Designing a minibinder against a bacterial FecR domain protein

The target is a FecR protein domain-containing protein from bacteria.

Target sequence: MRASAAVGFLVVLAAGVGPGRTDPPVGVVKVVKGEALVQRAGQSLPARDGMGLAEGDLLRTGPDGRLGVLLRDDTRLSLGPDSEIRIDRFAFAPAQGNLALVLRMLRGAATYVSGKLAKLSPEAVRVETPVGIVGIRGTQFAARIEAP

Starting binder sequence: DLFELAKELFEFFVENPPKKNLPKFRFEVEDDDVGKLTLEYDPKTGKIKFRYEGKDKEFEIEFKPKKKGRLEVLFFDDDD

Computed backbone of the complex, before any changes:
Amino acid sequence: MRASAAVGFLVVLAAGVGPGRTDPPVGVVKVVKGEALVQRAGQSLPARDGMGLAEGDLLRTGPDGRLGVLLRDDTRLSLGPDSEIRIDRFAFAPAQGNLALVLRMLRGAATYVSGKLAKLSPEAVRVETPVGIVGIRGTQFAARIEAP
Amino acid sequence: DLFELAKELFEFFVENPPKKNLPKFRFEVEDDDVGKLTLEYDPKTGKIKFRYEGKDKEFEIEFKPKKKGRLEVLFFDDDD
């Protein structure tokens, strides 16, 4: 019990402690004001400065919320109040020609500031919205979605 | 102002997507002081392309309509 259970717990804890993820974070939270959440695998996590982000994360802000993130390629994304954006795809491996950034803007307002990914392959950047898909070739873009 | 025209045209086509049977078209506006605005529709891809070419900046926005609605452009800029 003592030695075997301790070894078993340590192995399980090490496997569970290591966010044994093979993927690096796609970005990090830089600014949080008011209510902001990151939803991952059906769980809502309070957003915090320095919090790592993953592909598939849904970023949400409340009525007084603002959220700023920095992606691994230096892309900056700022969410205004009442906003929801999911990071559908992020791939930044220029040596392998693997470049993709897909953001799904579900509601609210956001500002996008291009990073290295967009400079290398503007065609790889897409913003999916309820009204359509927006491809952006430029330094900055900000928009607000008004649902029907 | 050519920038405001580009914004208004983009927002108009977001609210009023071209019908799928509309043929390809290209529309250009040039102003010697401000630059050139190009609007293109490609029925093969279903995309509407907005391109601005000025003396010291350029940008391009592609939009593929999905569902009628509104999207307000707050700004875009290319000053790097």

All structures and binding effects described here come from computation, and none has been measured in an experiment.

What happens if the binder takes K66N+K67H? Both lysines sit in a loop and make backbone hydrogen bonds to target V131, and K66 lies near the like charge of target R104. The candidate ranks far lower than the starting design, which remains the baseline, and it has no reliable bound structure. Removing a possible repulsion is evidently not enough, though we cannot tell which swap does the harm.

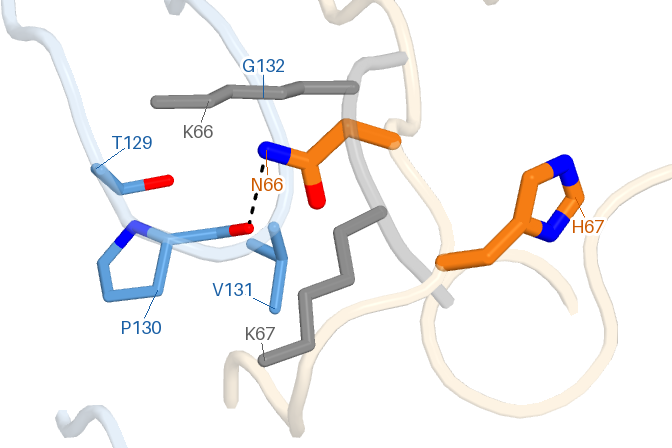
K66N+K67H near target P130, V131 and G132, with old side chains in gray, new ones in orange and target residues in blue. The close-ups each come from a single predicted structure, whose polar contacts are dashed; the text follows the consensus of the predictions, so the two can differ.

How about K64R+K66R+V73K+L74F? Besides the loop lysine, this changes three binder strand residues: K64 pairs its backbone with target I133, V73 rests against target F141, and L74 bonds to target A142 while touching A142 and A143. Predicted affinity falls steeply, and the model cannot place the binder with confidence. A charge against the F141 ring is a plausible culprit, as is extra bulk over the two alanines, but neither is tested alone.

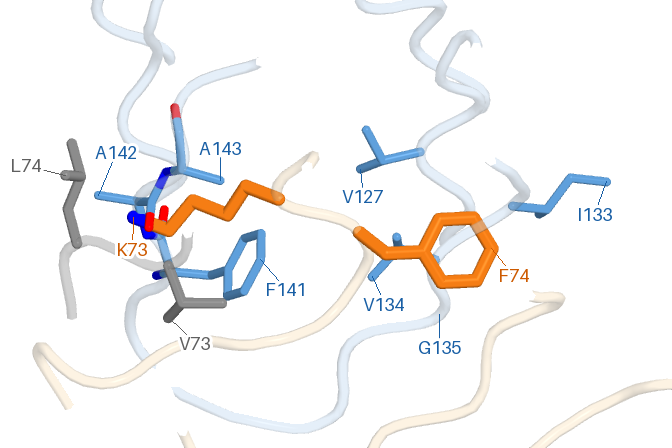
V73K and L74F, laid onto the earlier pose, near target F141, A142 and A143.

Next, what does K64G+R70Q do? Binder K64 supplies that backbone bond to target I133, and loop residue R70 holds target E146 through a backbone bond, packing and a salt bridge. This candidate scores far below the baseline, with its position on the target uncertain. Glycine may loosen the strand, and glutamine cannot form the salt bridge, so either could contribute.

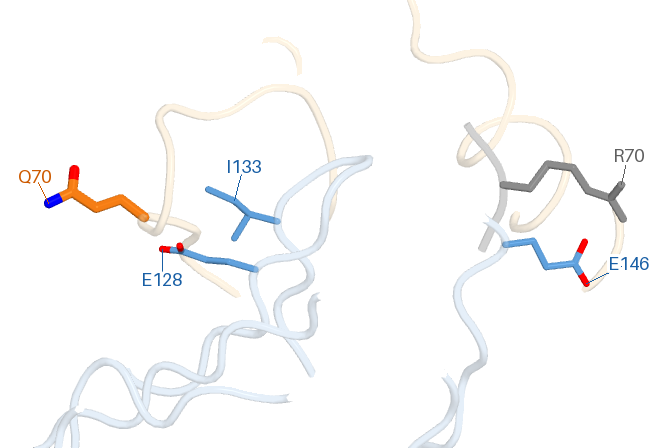
R70Q, laid onto the earlier pose, near target E128, I133 and E146.

Where does A6F+K66L+E72K+V73I land? Binder A6 is in the helix, with no lasting target contact, while K66 bonds to target V131 and V73 touches target F141. Strand residue E72 makes a backbone bond and a salt bridge with target R144, but also lies near the target's acidic E146. Predicted affinity rises, and this becomes the baseline.

The backbone bonds survive. Binder L66 now leans on target G132, K72 gives up the salt bridge and packs against target E146, and binder K67 gains contact with target P130. I73 stays on F141, and F6 remains off the interface. Relief of charge repulsion or fuller nonpolar packing could explain the gain, but the four swaps share the credit.

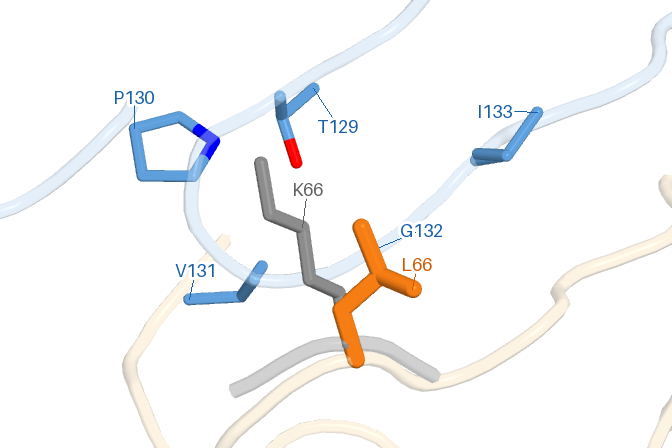
K66L beside target V131, G132 and I133.

What if L66K+K72E puts two of those residues back? In the baseline, binder L66 touches target G132 and binder K72 touches target E146. The candidate ranks about level, so the baseline stands. The restored K66 packs against target G132 and I133, E72 recovers its salt bridge to R144, and K67 loses P130. This suggests that the earlier gain owes more to A6F, V73I or both, unless the two reversals cancel each other.

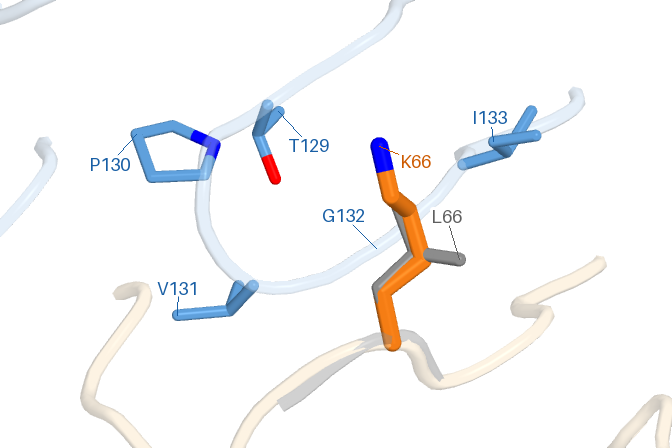
L66K beside target V131, G132 and I133.

What should we expect from G69D alone? This glycine in the binder's loop only grazes target V131. The swap is computed to be highly unfavorable, leaving no dependable model of the complex. So faint a contact does not explain that. The loop may need a backbone shape that glycine adopts easily, or aspartate may be unwelcome between nonpolar V131 and acidic E146 on the target.

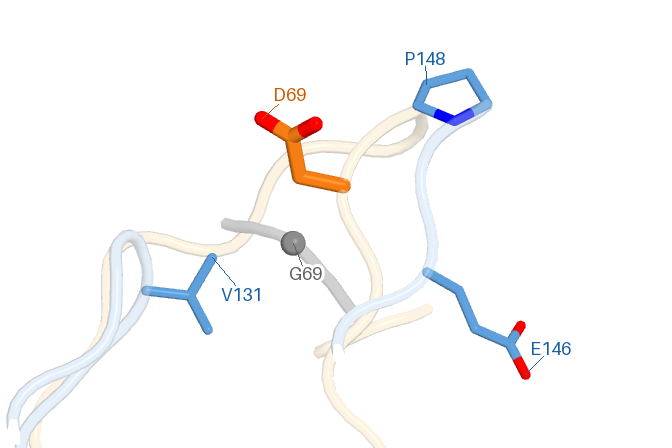
G69D near target V131, E146 and P148.

How does E58K+K64I fare? Both positions lie on one binder strand, where E58 just brushes target R137 and K64 pairs with target I133. The candidate is predicted to bind better and takes over as the baseline. The new residues keep much the same contacts, but neighboring binder F59 now packs against target I136, G138 and F141, while binder D78 loses a hydrogen bond to target T139. Isoleucine favors strand geometry and may steady the pairing, although its effect cannot be separated from that of E58K.

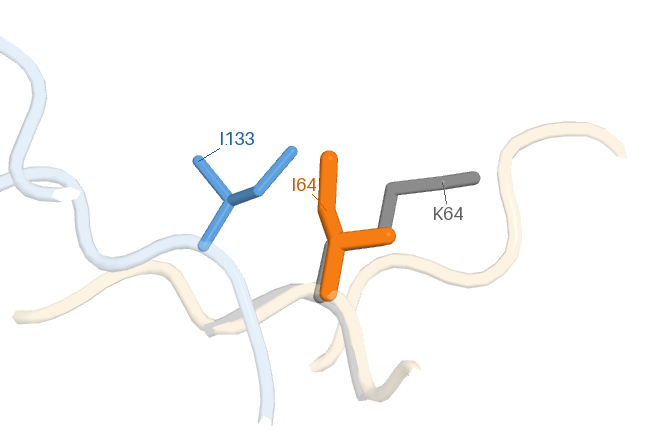
K64I beside target I133.

Does I48T make a difference? Binder I48 belongs to a strand further from the interface and has no regular contact with the target. Predicted affinity is essentially unchanged, and the swap is not kept. Threonine makes no target contact either, and binder L71 slips off target V131. Being branched like isoleucine, threonine may preserve the strand well enough.

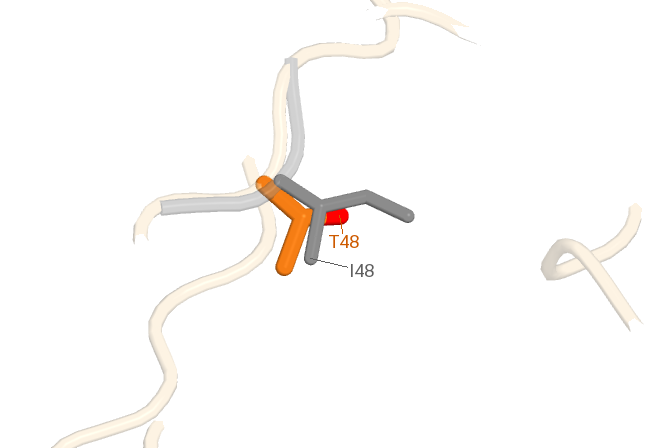
I48T, with no target residue close enough to draw.

And D79N, in the binder's tail? D79 uses its backbone to hydrogen-bond with target T139. The candidate scores alongside the baseline, which stays in place. Asparagine makes the same bond, so the negative charge here appears dispensable.

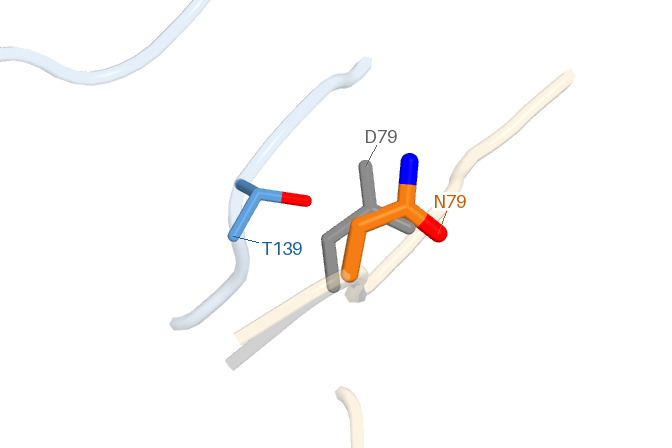
D79N beside target T139.

What comes of E60I+L66W+G69V+D80N? Binder E60 pairs with and packs against target R137, L66 contacts target V131 and G132, and G69 skims V131. At the binder's tip, D80 touches target T139 and forms a salt bridge with target K119. The candidate ranks far lower, and no convincing complex emerges. The loss of glycine 69 is a suspect, given G69D, but the bulky tryptophan or the removal of two acids near basic target residues could also matter.

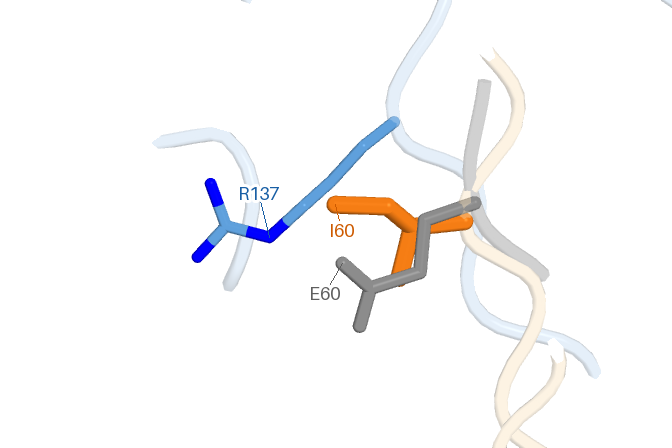
E60I, laid onto the earlier pose, beside target R137.

What about F3I, near the start of the binder's helix? F3 makes no sustained contact with the target. This candidate scores above the baseline and replaces it. I3 does not engage the target either, and binder F76 even loses its packing on target F141, so the contacts do not account for the gain. A change in how the helix fits against the binder's own sheet is one possibility.

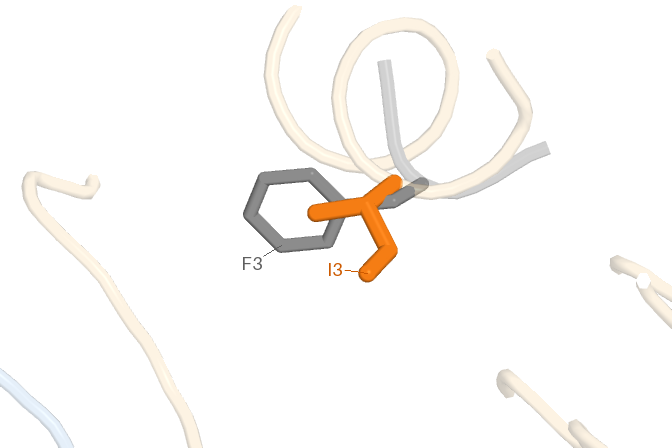
F3I, with no target residue near enough to show.

How does the design respond to F27E? This phenylalanine is on the binder's first strand, also clear of the target. The swap is computed to be roughly neutral and is left behind. Glutamate picks up no target contact, and tolerance of so different a side chain suggests that the interface depends little on this position.

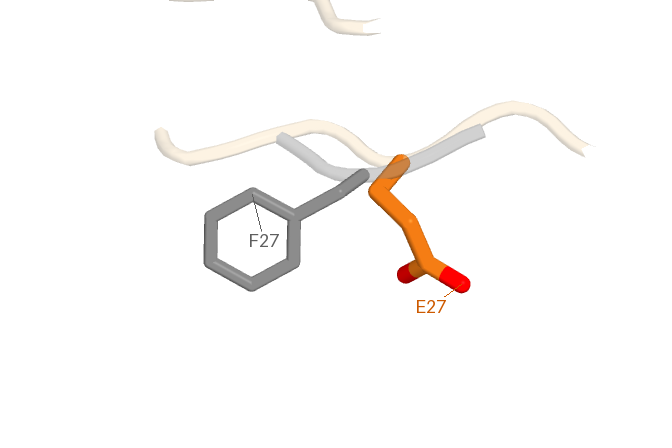
F27E, with no target residue within drawing range.

What does I64V change? Binder I64 pairs its backbone with target I133. Predicted affinity holds about steady, and the baseline keeps isoleucine. Valine retains the bond, and since both residues are branched and suit strands, isoleucine's extra carbon seems to add little.

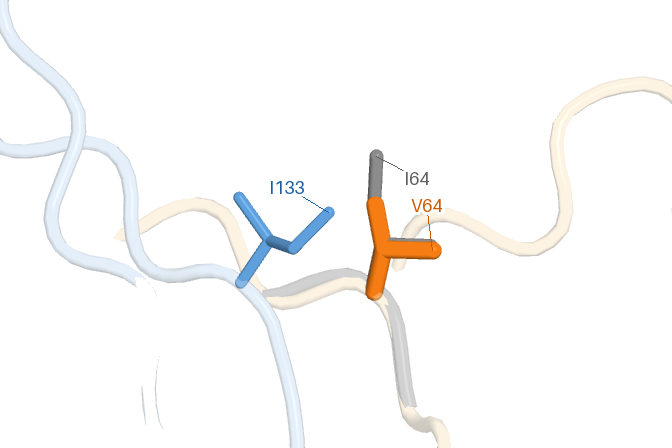
I64V next to target I133.

How would F59P+E62P+L66E+G69P behave? On the binder's strand, F59 covers target I136, R137, G138 and F141, and E62 makes a backbone bond to target G135. In the loop, L66 and G69 sit by target V131. The candidate is predicted to bind far worse, and its placement is unresolved. Proline has no backbone NH to donate and fits poorly in strands, so two of them probably disrupt the pairing. The loop swaps, which again remove G69, may add to the damage.

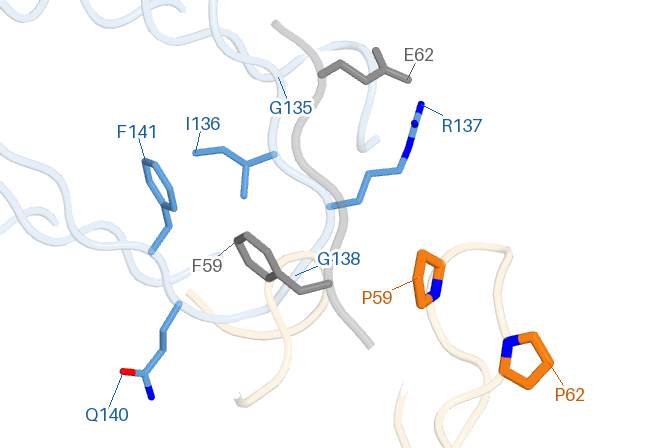
F59P and E62P, laid onto the earlier pose, along target G135, I136, R137 and F141.

Where would L71T+F75W+D78E+D79S rank? Binder L71 nestles against target V131 and I145, while F75 touches target T111 and both packs on and bonds to target A142. Binder D78 and D79 make backbone bonds to target T139, with D78 also against target G138. It ranks far below the baseline and yields no trustworthy binding arrangement. Threonine may underfill the nonpolar site and tryptophan may crowd its own, though the tail swaps cannot be ruled out.

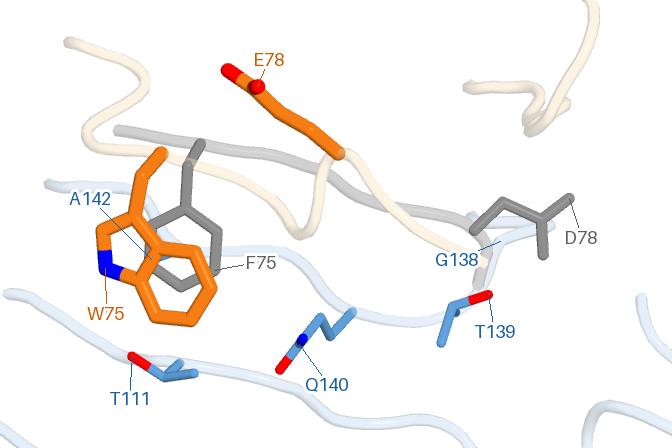
F75W and D78E near target T111, G138, T139 and A142.

What follows from E11Q+Y52E? Neither binder residue, E11 in the helix or Y52 in the sheet, keeps in contact with the target. Predicted affinity falls, and the baseline is retained. The new residues also stay off the target, yet the interface shifts. Binder I61, E62 and L66 gain packing on target V134, G135 and V131, respectively, while binder V14 leaves V131 and F59 leaves R137 and F141. Perhaps the swaps disturb the fold that positions these residues.

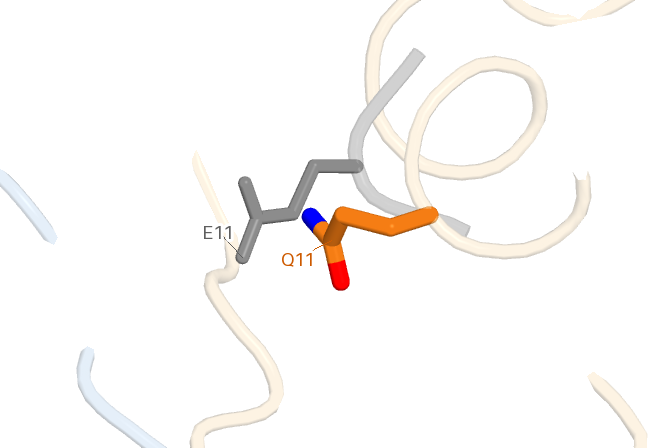
E11Q, with no target residue close enough to appear.

What happens with F59L? The binder's F59 ring spreads across target I136, R137, G138 and F141. The candidate ranks higher and becomes the baseline. Leucine only brushes R137 and G138, but binder F76 now packs against I136, R137 and F141, while binder D78 loses its backbone bond to target T139. The smaller residue may leave room for F76 to settle onto a patch that the two rings were competing for.

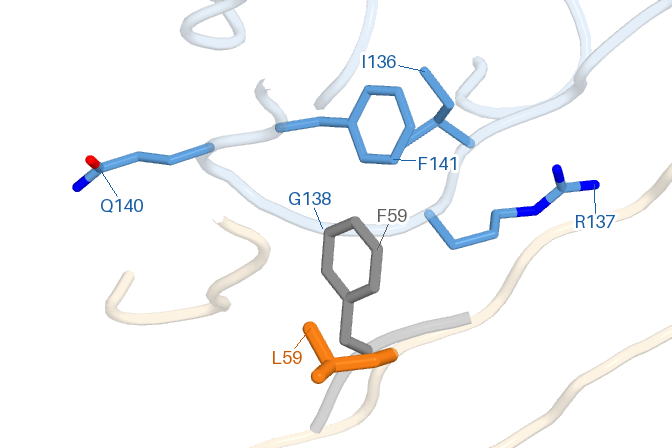
F59L near target I136, R137, G138 and F141.

That candidate is the best overall. It carries F3I+A6F+E58K+F59L+K64I+K66L+E72K+V73I, has a confidently modelled interface, and is predicted to bind far better than the starting design.

Final binder sequence: DLIELFKELFEFFVENPPKKNLPKFRFEVEDDDVGKLTLEYDPKTGKIKFRYEGKDKKLEIEFIPLKKGRLKILFFDDDD

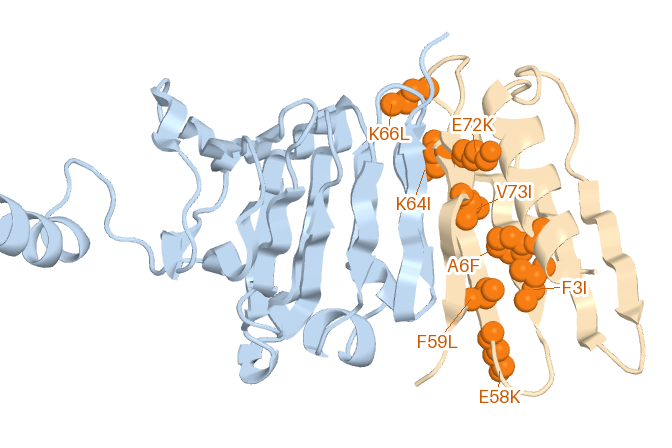
The final complex, with the target in pale blue, the binder in pale orange and side chains that differ from the start as orange spheres.

So what does this target want? The predictions favor two binder strands that pair with its backbone: E60, E62 and I64 along target R137, G135 and I133, and K72 through D77 along target R144 to T139. Nonpolar side chains fill in around them, with binder I61, I73 and F76 on target F141, binder V14, F63 and L71 on target V131, and binder L74 and F75 on target A142. Leucine is favored over phenylalanine at binder position 59, and isoleucine or valine suits 64. Charge looks negotiable at 66, 72 and 79. Away from the interface, isoleucine is preferred to phenylalanine at position 3.

The predictions also favor keeping the binder's G69, the only position where a lone swap causes a large loss. Candidates that put proline in a pairing strand, place a charge at 73, shrink L71, enlarge L74 or F75, or replace K67 or R70 also score poorly, but those swaps come in groups, so each is a reason for caution rather than an established cause.